Target: a tail protein from metagenomes (possibly a single domain), with sequence MARVTRTITSDAFTDPVKLSGYFNLSISGTWTGTITVQRSFDLGDTWHDVDTFTANTEEYGLEPEHTNAVYYRIGAKSSAFTGGSCNLRLSN

Starting nanobody, numbered sequentially rather than by an antibody scheme: QVQLVESGGGLVQPRGSLRLSCAASGFTFSNRYMSWYRQAPGKEREMVSTISTNGKYTNYSDSVKGRFTISRDNAKNTVYLHMNSLKPEDTAVYYCNAGPFRKNPWGQGTQVTVSS

Predicted complex (target, then binder):
């Protein structure tokens, strides 16, 4: 089982988490801005945007790669967090 | 607005072949992995195949592995499913979707019918 969380009040990301198969996403709190989910195929050296969210969300995703490590993180890119406090979680 | 438009389905004989296409718009296609799903009458929509953003990583459900090939053309914002050795149990409406999350709208799909 893998899990990362972070409560942010400014531009920041969770720590990386290795995910495969079905996983869960939670965005909650009272906040404004854009939250971005990113993936890495090189153990966190480079990150690629995979989706964005502008409201609280409970969602699941699917990472089909099972043999190679795929890392995820969730947070706000530079200048993307505009106010409040946002609770972030990625888990499976 | 996100749009996914599937095409290329039809009626085909067993052991035949079809090539499905999915034209995408309204998002940065090259940043999203793409998936094909299918739904047969009375069944849940099931994953068929996925392809990574650059095409390097692909995955297939066991029921289609070795028979179907997924590919993508990022210059044309299009994902493809080449289906070979078709069987009656492949009969379904086929849909594409942008991963990893299913929050994007689904298109009308494209019907594939494999008659015996």
């Amino acid at each position: 089982m893998a899990r990362v969380t972070r409560t942010i009040t400014s531009d920041a990301f969770t720590d990386p988490v290795k995910l495969s198969g079905y996983f869960n996403l939670s965005i909650s709190g009272t906040w404004t801005g854009t939250i971005t989910v990113q993936r890495s195929f090189d153990l966190g050296d480079t990150w690629h945007d995979v989706d964005t969210f502008t409201a609280n969300t409970e969602e699941y995703g699917l990472e089909p790669e099972h043999t190679n490590a795929v890392y995820y993180r969730i947070g706000a890119k530079s200048s993307a967090f505009t106010g409040g406090s946002c609770n972030l979680r990625l888990s499976n | 607005q996100v749009q996914l438009v599937e095409s290329g389905g039809g009626l085909v004989q067993p052991r035949g072949s079809l090539r499905l296409s999915c034209a995408a718009s309204g998002f940065t296609f090259s940043n999203r992995y793409m998936s094909w799903y299918r739904q047969a009458p009375g069944k849940e929509r099931e994953m068929v195949s996925t392809i990574s953003t650059n095409g390097k990583y692909t995955n297939y459900s066991d029921s289609v592995k070795g028979r179907f090939t997924i590919s993508r053309d990022n210059a044309k914002n299009t994902v493809y499913l080449h289906m070979n050795s078709l069987k009656p149990e492949d009969t379904a409406v086929y849909y594409c979707n942008a991963g990893p999350f299913r929050k994007n709208p689904w298109g009308q799909g494209t019907q594939v019918t494999v008659s015996s």

All structures and binding effects here were computed, and would need to be confirmed by experiment.

## Variant 1: N59I/P100I/R102L

Aliphatic side chains replaced the binder's Asn59 in CDR2 and Pro100 and Arg102 in CDR3. The starting design, the first baseline, had no reliable placement on the target, so their contacts were unknown. Predicted binding deteriorated versus the baseline. The variant could not be placed either, leaving no contacts to explain the result, and it was dropped.

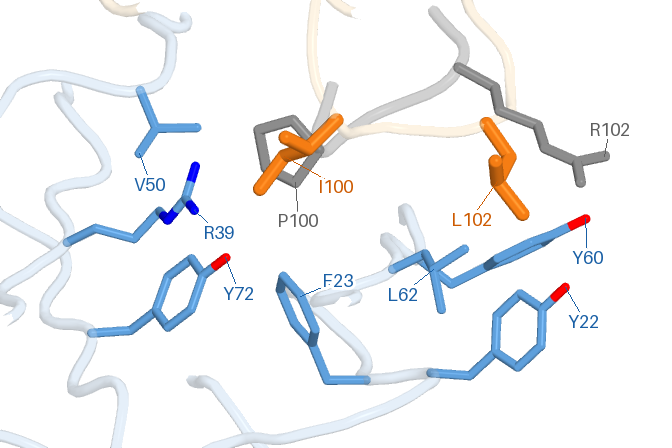
P100I and R102L near target Phe23, Val50, Tyr60 and Leu62, with old side chains gray, new ones orange and target residues blue. In every panel, a dashed line is a polar contact in that particular model; the description keeps to bonds found in a majority of the models.

## Variant 2: Y33L/T53D/N54D

Binder Tyr33 in CDR1 became leucine, while Thr53 and Asn54 in CDR2 became aspartates; none had known contacts. Affinity was predicted to increase, and this became the baseline. A defined binding mode emerged, with Leu33 against target Arg39 and Val50. Binder Asp53 hydrogen-bonded to target His48, which Asp54 only grazed. A compact hydrophobe beside a polar anchor plausibly suited this strand, though no single change could be credited.

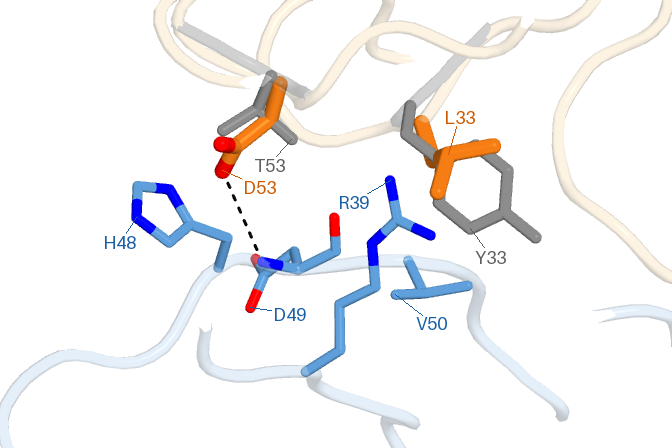
Y33L and T53D, with the two binders superimposed, beside target Arg39, His48, Asp49 and Val50.

## Variant 3: P100I/K103R

In CDR3, Pro100 had rested on target Val50. Binder Lys103 had formed a salt bridge with target Asp51, contacted Phe53, and made hydrogen bonds to the Thr52 backbone and, through its own backbone, to Glu59. Introducing P100I/K103R greatly raised predicted affinity, and both changes were carried forward.

Ile100 reached target Phe23 and Tyr72 as well as Val50. Arg103 kept the lysine's interactions and also lay against target Glu59, while binder Ser52 eased away from target Phe41. Greater burial of nonpolar surface probably helped, but the two contributions were not separated.

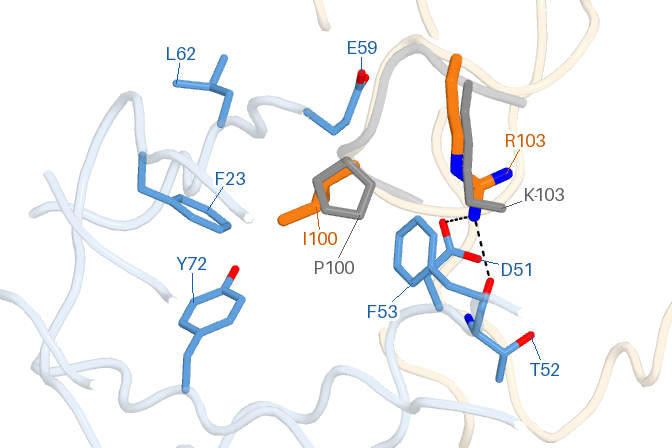
P100I and K103R among target Phe23, Asp51, Phe53, Glu59 and Tyr72.

## Variant 4: S52T

This change added a methyl group to CDR2 Ser52, which had only brushed target Arg39 and Phe41. The model indicated severely impaired binding, so serine stayed. Thr52 contacted target Phe41 and His48, and binder Thr50 and Asn59 gained hydrogen bonds to target Arg39. However, binder Asp53 lost its packing against target His48 and its bond to the Asp49 backbone. The branched side chain may have displaced interactions worth more than those it added.

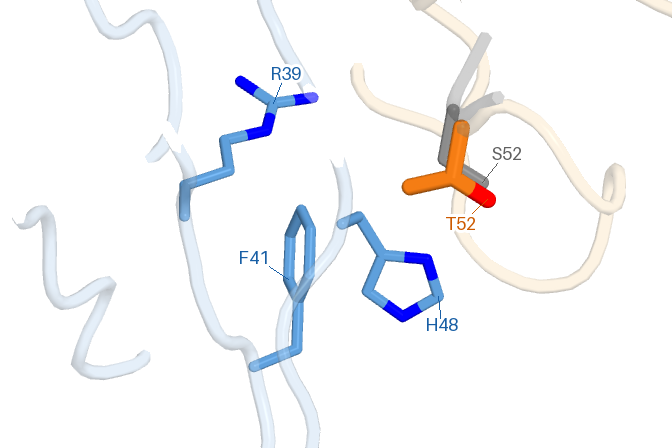
S52T beside target Arg39, Phe41 and His48.

## Variant 5: D53L

Binder Asp53 had lain against target His48, hydrogen-bonding to it and to the Asp49 backbone. In predicted binding, the D53L variant fell far short of the baseline and was discarded. No credible complex remained. Leucine resembles aspartate in shape but its side chain accepts no hydrogen bonds, which likely removed an anchor.

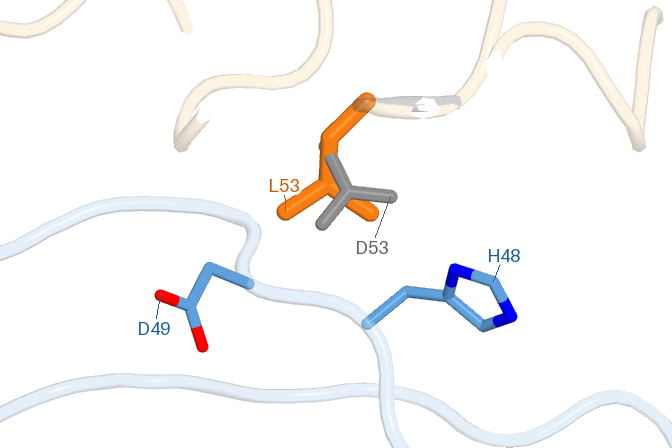
D53L, superimposed on the earlier complex, near target His48 and Asp49.

## Variant 6: N31D/L33W/N104R

Binder Asn31 had contacted target Asp49, Leu33 had rested on target Val50, and Asn104 had skimmed target Asp51. Computed affinity for N31D/L33W/N104R was badly compromised, and the baseline stood. The variant had no dependable placement. Tryptophan may have been too bulky at position 33, and Asp31 may have repelled target Asp49, but neither was tested alone.

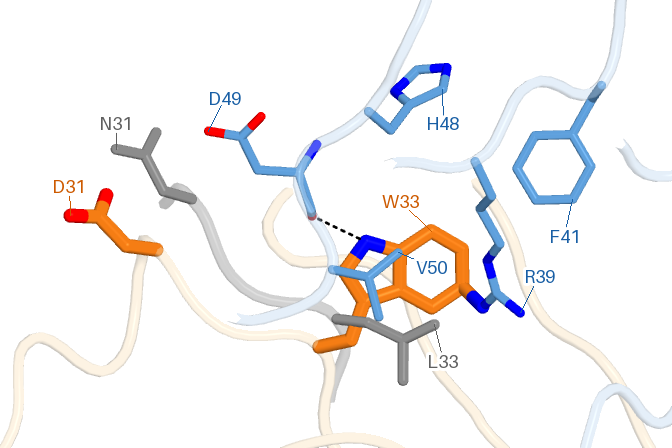
L33W and N31D near target Arg39, Asp49 and Val50.

## Variant 7: N31Y

Tyrosine replaced CDR1 Asn31, which had sat against target Asp49. Modelled binding deteriorated relative to the baseline, so asparagine was retained. Tyr31 made only glancing contact with target Asp49 and Val50, although binder Ile100 gained a backbone-to-backbone hydrogen bond with target Leu62. The ring apparently found no surface to bury itself against.

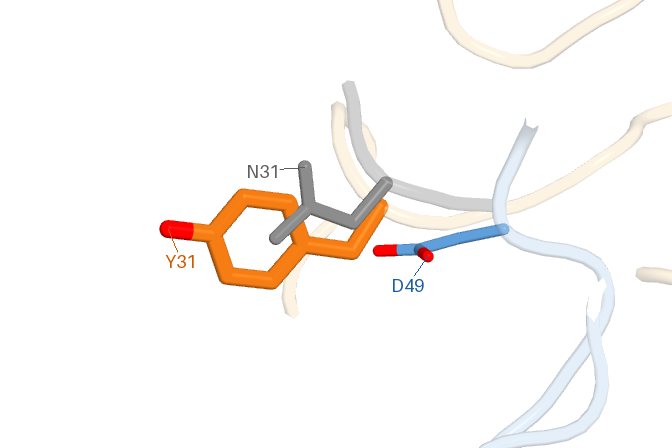
N31Y beside target Asp49.

## Variant 8: N31G/R32Q/D53I

Binder Asn31 had touched target Asp49, Arg32 had formed a salt bridge with target Asp51, and Asp53 had bonded to target His48 and Asp49. With these changes, affinity was expected to decrease sharply, and none was kept. The binder no longer settled into a clear position. Glutamine lacks arginine's charge, and isoleucine, like leucine earlier, could not supply aspartate's hydrogen bonds; either loss may have mattered.

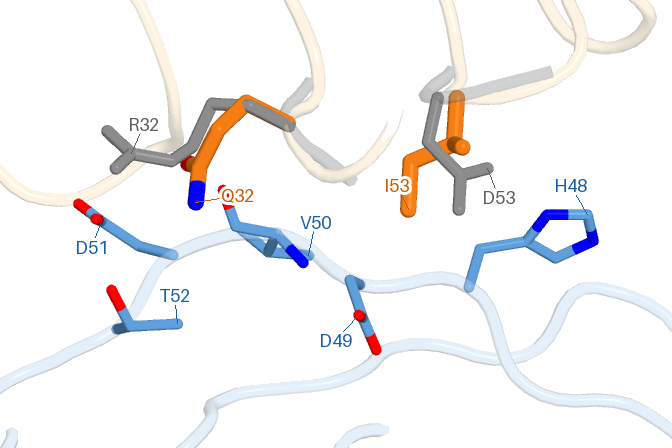
R32Q and D53I, superimposed on the earlier complex, along target His48 to Thr52.

## Variant 9: D53E

This change preserved the charge of binder Asp53, the partner of target His48 and Asp49, while adding a methylene. Introducing it lowered predicted affinity substantially, and aspartate remained. Glu53 still contacted and hydrogen-bonded to target His48 but missed the Asp49 backbone. The position therefore seemed to require a carboxylate at just the right reach.

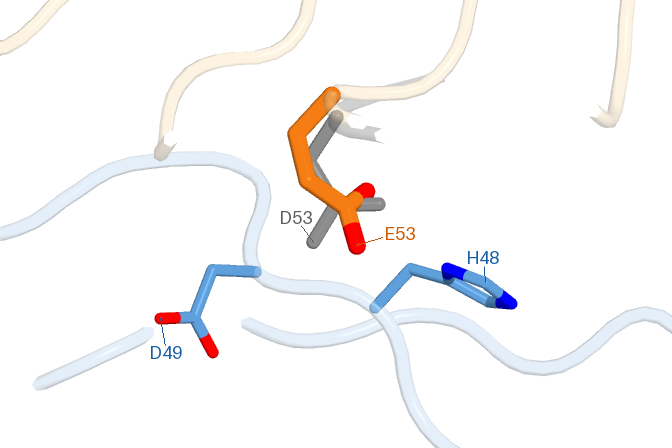
D53E beside target His48 and Asp49.

## Variant 10: Y57D/N104G

In CDR2, Tyr57 had leaned on target Phe41 and His48; in CDR3, Asn104 had made marginal contact with target Asp51. The model returned strongly impaired binding for the pair, which was rejected. No trustworthy complex was obtained. Trading an aromatic ring for a short, charged group plausibly cost the packing against the two target rings, although this variant alone could not apportion the loss.

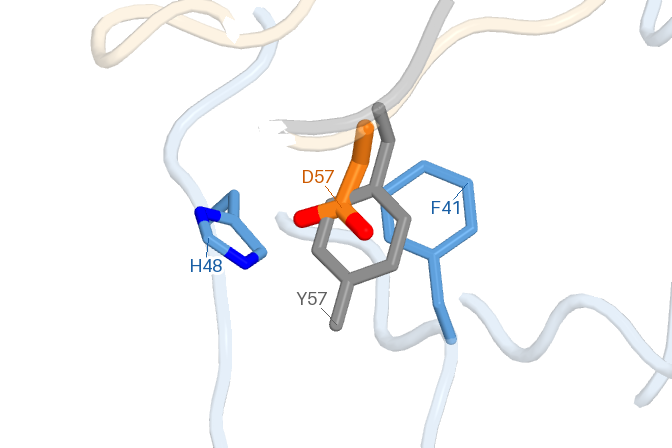
Y57D beside target Phe41 and His48.

## Variant 11: N31R/R32H/S52H

Binder Asn31 had met target Asp49, Arg32 had paired with target Asp51, and Ser52 had lightly touched target Arg39 and Phe41. The variant's computed binding underperformed the baseline by a wide margin, and it was set aside. Its position on the target was unresolved. Histidine, shorter than arginine and mostly neutral, was unlikely to sustain the salt bridge from position 32, and may have crowded position 52.

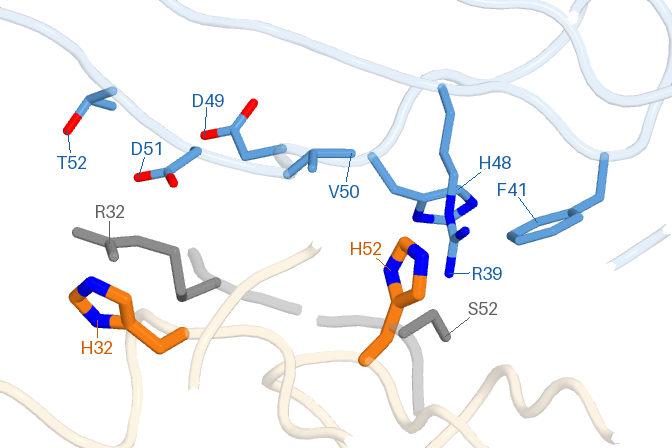
S52H and R32H near target Arg39, Phe41, His48 and Asp51.

## Variant 12: R32K/Y57N/R103L

Binder Arg32 and Arg103 had both formed salt bridges with target Asp51, the latter also engaging target Thr52, Phe53 and Glu59. Binder Tyr57 had covered target Phe41 and His48. Predicted affinity was heavily compromised, leaving the baseline in place. No convincing binding mode survived. Losing the charge at 103 and the ring at 57 were plausible causes, while the effect of the conservative lysine remained unknown.

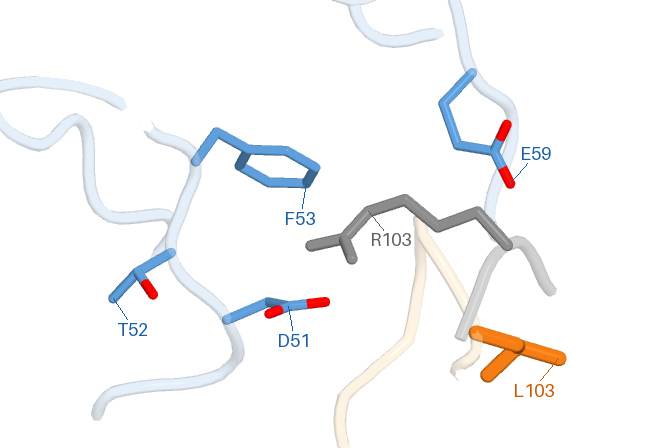
R103L, superimposed on the earlier complex, near target Asp51, Thr52, Phe53 and Glu59.

## Variant 13: N104G

This change removed the side chain of binder Asn104, which had scarcely reached target Asp51. Predicted binding improved greatly over the baseline, and the variant replaced it. Gly104 made no persistent target contact. Binder Ile100 shifted from target Tyr72 to Leu62, and the backbone of binder Arg103 lost its hydrogen bond to target Glu59.

These contacts did not readily explain the gain; glycine may have let CDR3 adopt a less strained conformation. The result also pointed to Y57D as the damaging change in variant 10.

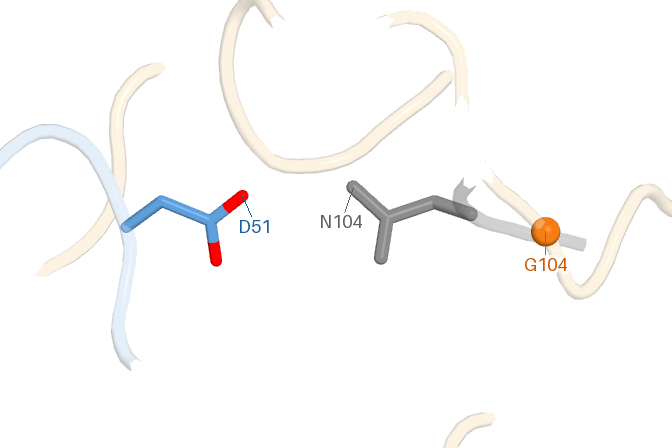
N104G near target Asp51.

## Variant 14: F101N

Phe101 in CDR3 had nestled among target Phe23, Leu25, Val37, Asp51, Phe53, Glu59, Tyr60 and Gly61. With asparagine there, affinity was expected to fall steeply, so phenylalanine was kept. Asn101 merely grazed target Asp51 and Glu59. Binder Ile100 moved from target Leu62 to Asp51 and Gly61, while binder Arg103 lost its salt bridge and its bond to target Thr52. A small polar group probably left this largely hydrophobic pocket unfilled and unsettled the loop.

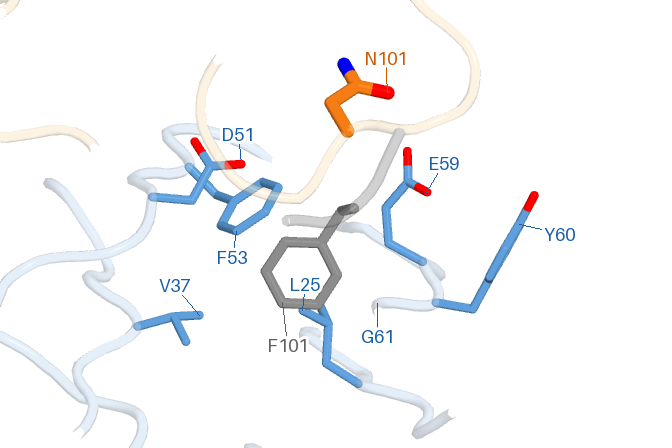
F101N among target Leu25, Val37, Asp51, Phe53 and Glu59.

## Variant 15: L33D/I100A/R103K

Binder Leu33 had rested on target Val50 and made backbone-to-backbone hydrogen bonds with it and Asp49. Ile100 had contacted target Val50 and Leu62, and Arg103 had engaged target Asp51, Thr52, Phe53 and Glu59. Introducing the three changes markedly lowered modelled affinity, and they were not adopted.

Asp33 gained a salt bridge with target Arg39 and still touched Val50, but the backbone pairing disappeared. Ala100 made only faint contacts, and Lys103 no longer lay against target Glu59. The new charge pair apparently could not offset the lost packing and hydrogen bonds.

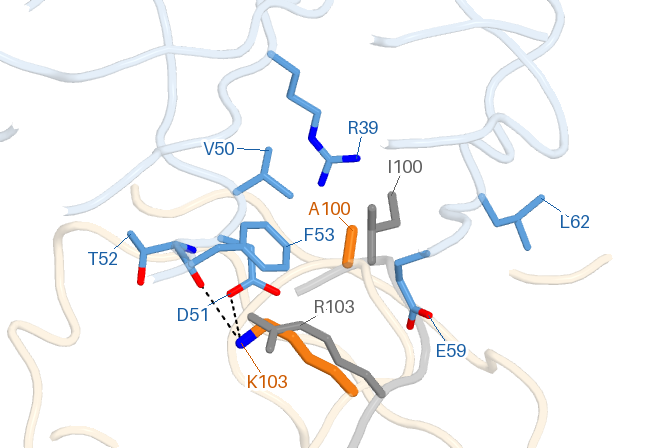
I100A and R103K near target Val50, Asp51, Phe53, Glu59 and Leu62.

## Variant 16: N31K/A98K/F101L

In this baseline, binder Asn31 had brushed target Asp49 and Val50, Ala98 had skimmed target Asp51, and Phe101 had filled the hydrophobic pocket. The model indicated much weaker binding, and the baseline was retained.

Leu101 reached only target Leu25 and Phe53. Lys31 sat near the like-charged target Lys77, and Lys98 formed no salt bridge with target Asp51. Binder Leu33 and Asp53 lost hydrogen bonds to the backbones of target Val50 and Asp49, respectively. An underfilled pocket and charge repulsion may both have contributed.

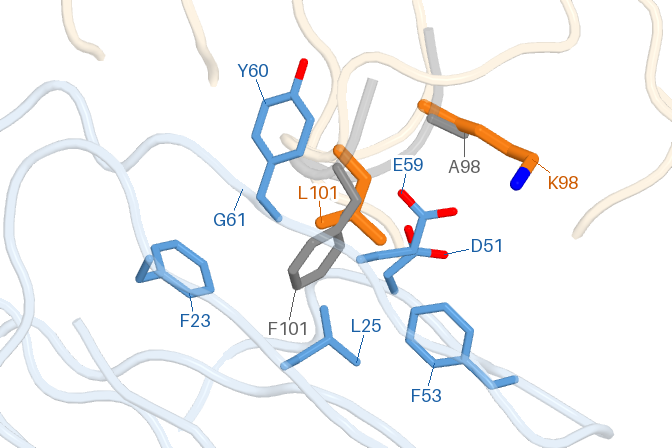
F101L and A98K near target Phe23, Leu25, Asp51 and Phe53.

## The resulting design

Variant 13 was the best overall, carrying Y33L/T53D/N54D/P100I/K103R/N104G. It had a confidently modelled interface and far better predicted binding than the start.

Its sequence: QVQLVESGGGLVQPRGSLRLSCAASGFTFSNRLMSWYRQAPGKEREMVSTISDDGKYTNYSDSVKGRFTISRDNAKNTVYLHMNSLKPEDTAVYYCNAGIFRRGPWGQGTQVTVSS

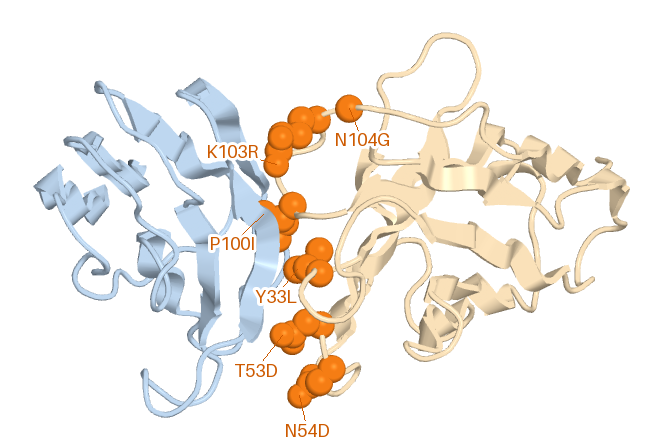
The whole final complex, with the target pale blue, the binder pale orange and side chains that differ from the start as orange spheres.

## What the predictions favored

The predictions favored a hydrophobic CDR3 core, with an aromatic Phe101 in the pocket around target Phe23, Leu25, Val37 and Phe53, and a sizeable aliphatic Ile100 on target Val50 and Leu62. Binder Arg32 and Arg103 supplied positive charge to target Asp51, while glycine at 104 seemed to help indirectly.

Along the target's His48 to Val50 strand, the preferred binder offered a compact hydrophobe with backbone pairing at 33 and a short carboxylate at 53. A small serine at 52 and an aromatic ring at 57 faced target Phe41. Binder Met47 on target Leu62 and Pro64, Asn59 on target Pro64 and Glu65, and Arg102 on target Tyr60 completed the interface, though none was tested alone.

The predictions disfavored a small polar residue at binder position 101, a longer or nonpolar one at 53, and added bulk at 31 or 52. Combined changes also argued, less directly, against removing the ring at 57 or the charges facing target Asp51. New contacts did not appear to pay when they cost hydrogen bonds to the target's backbone.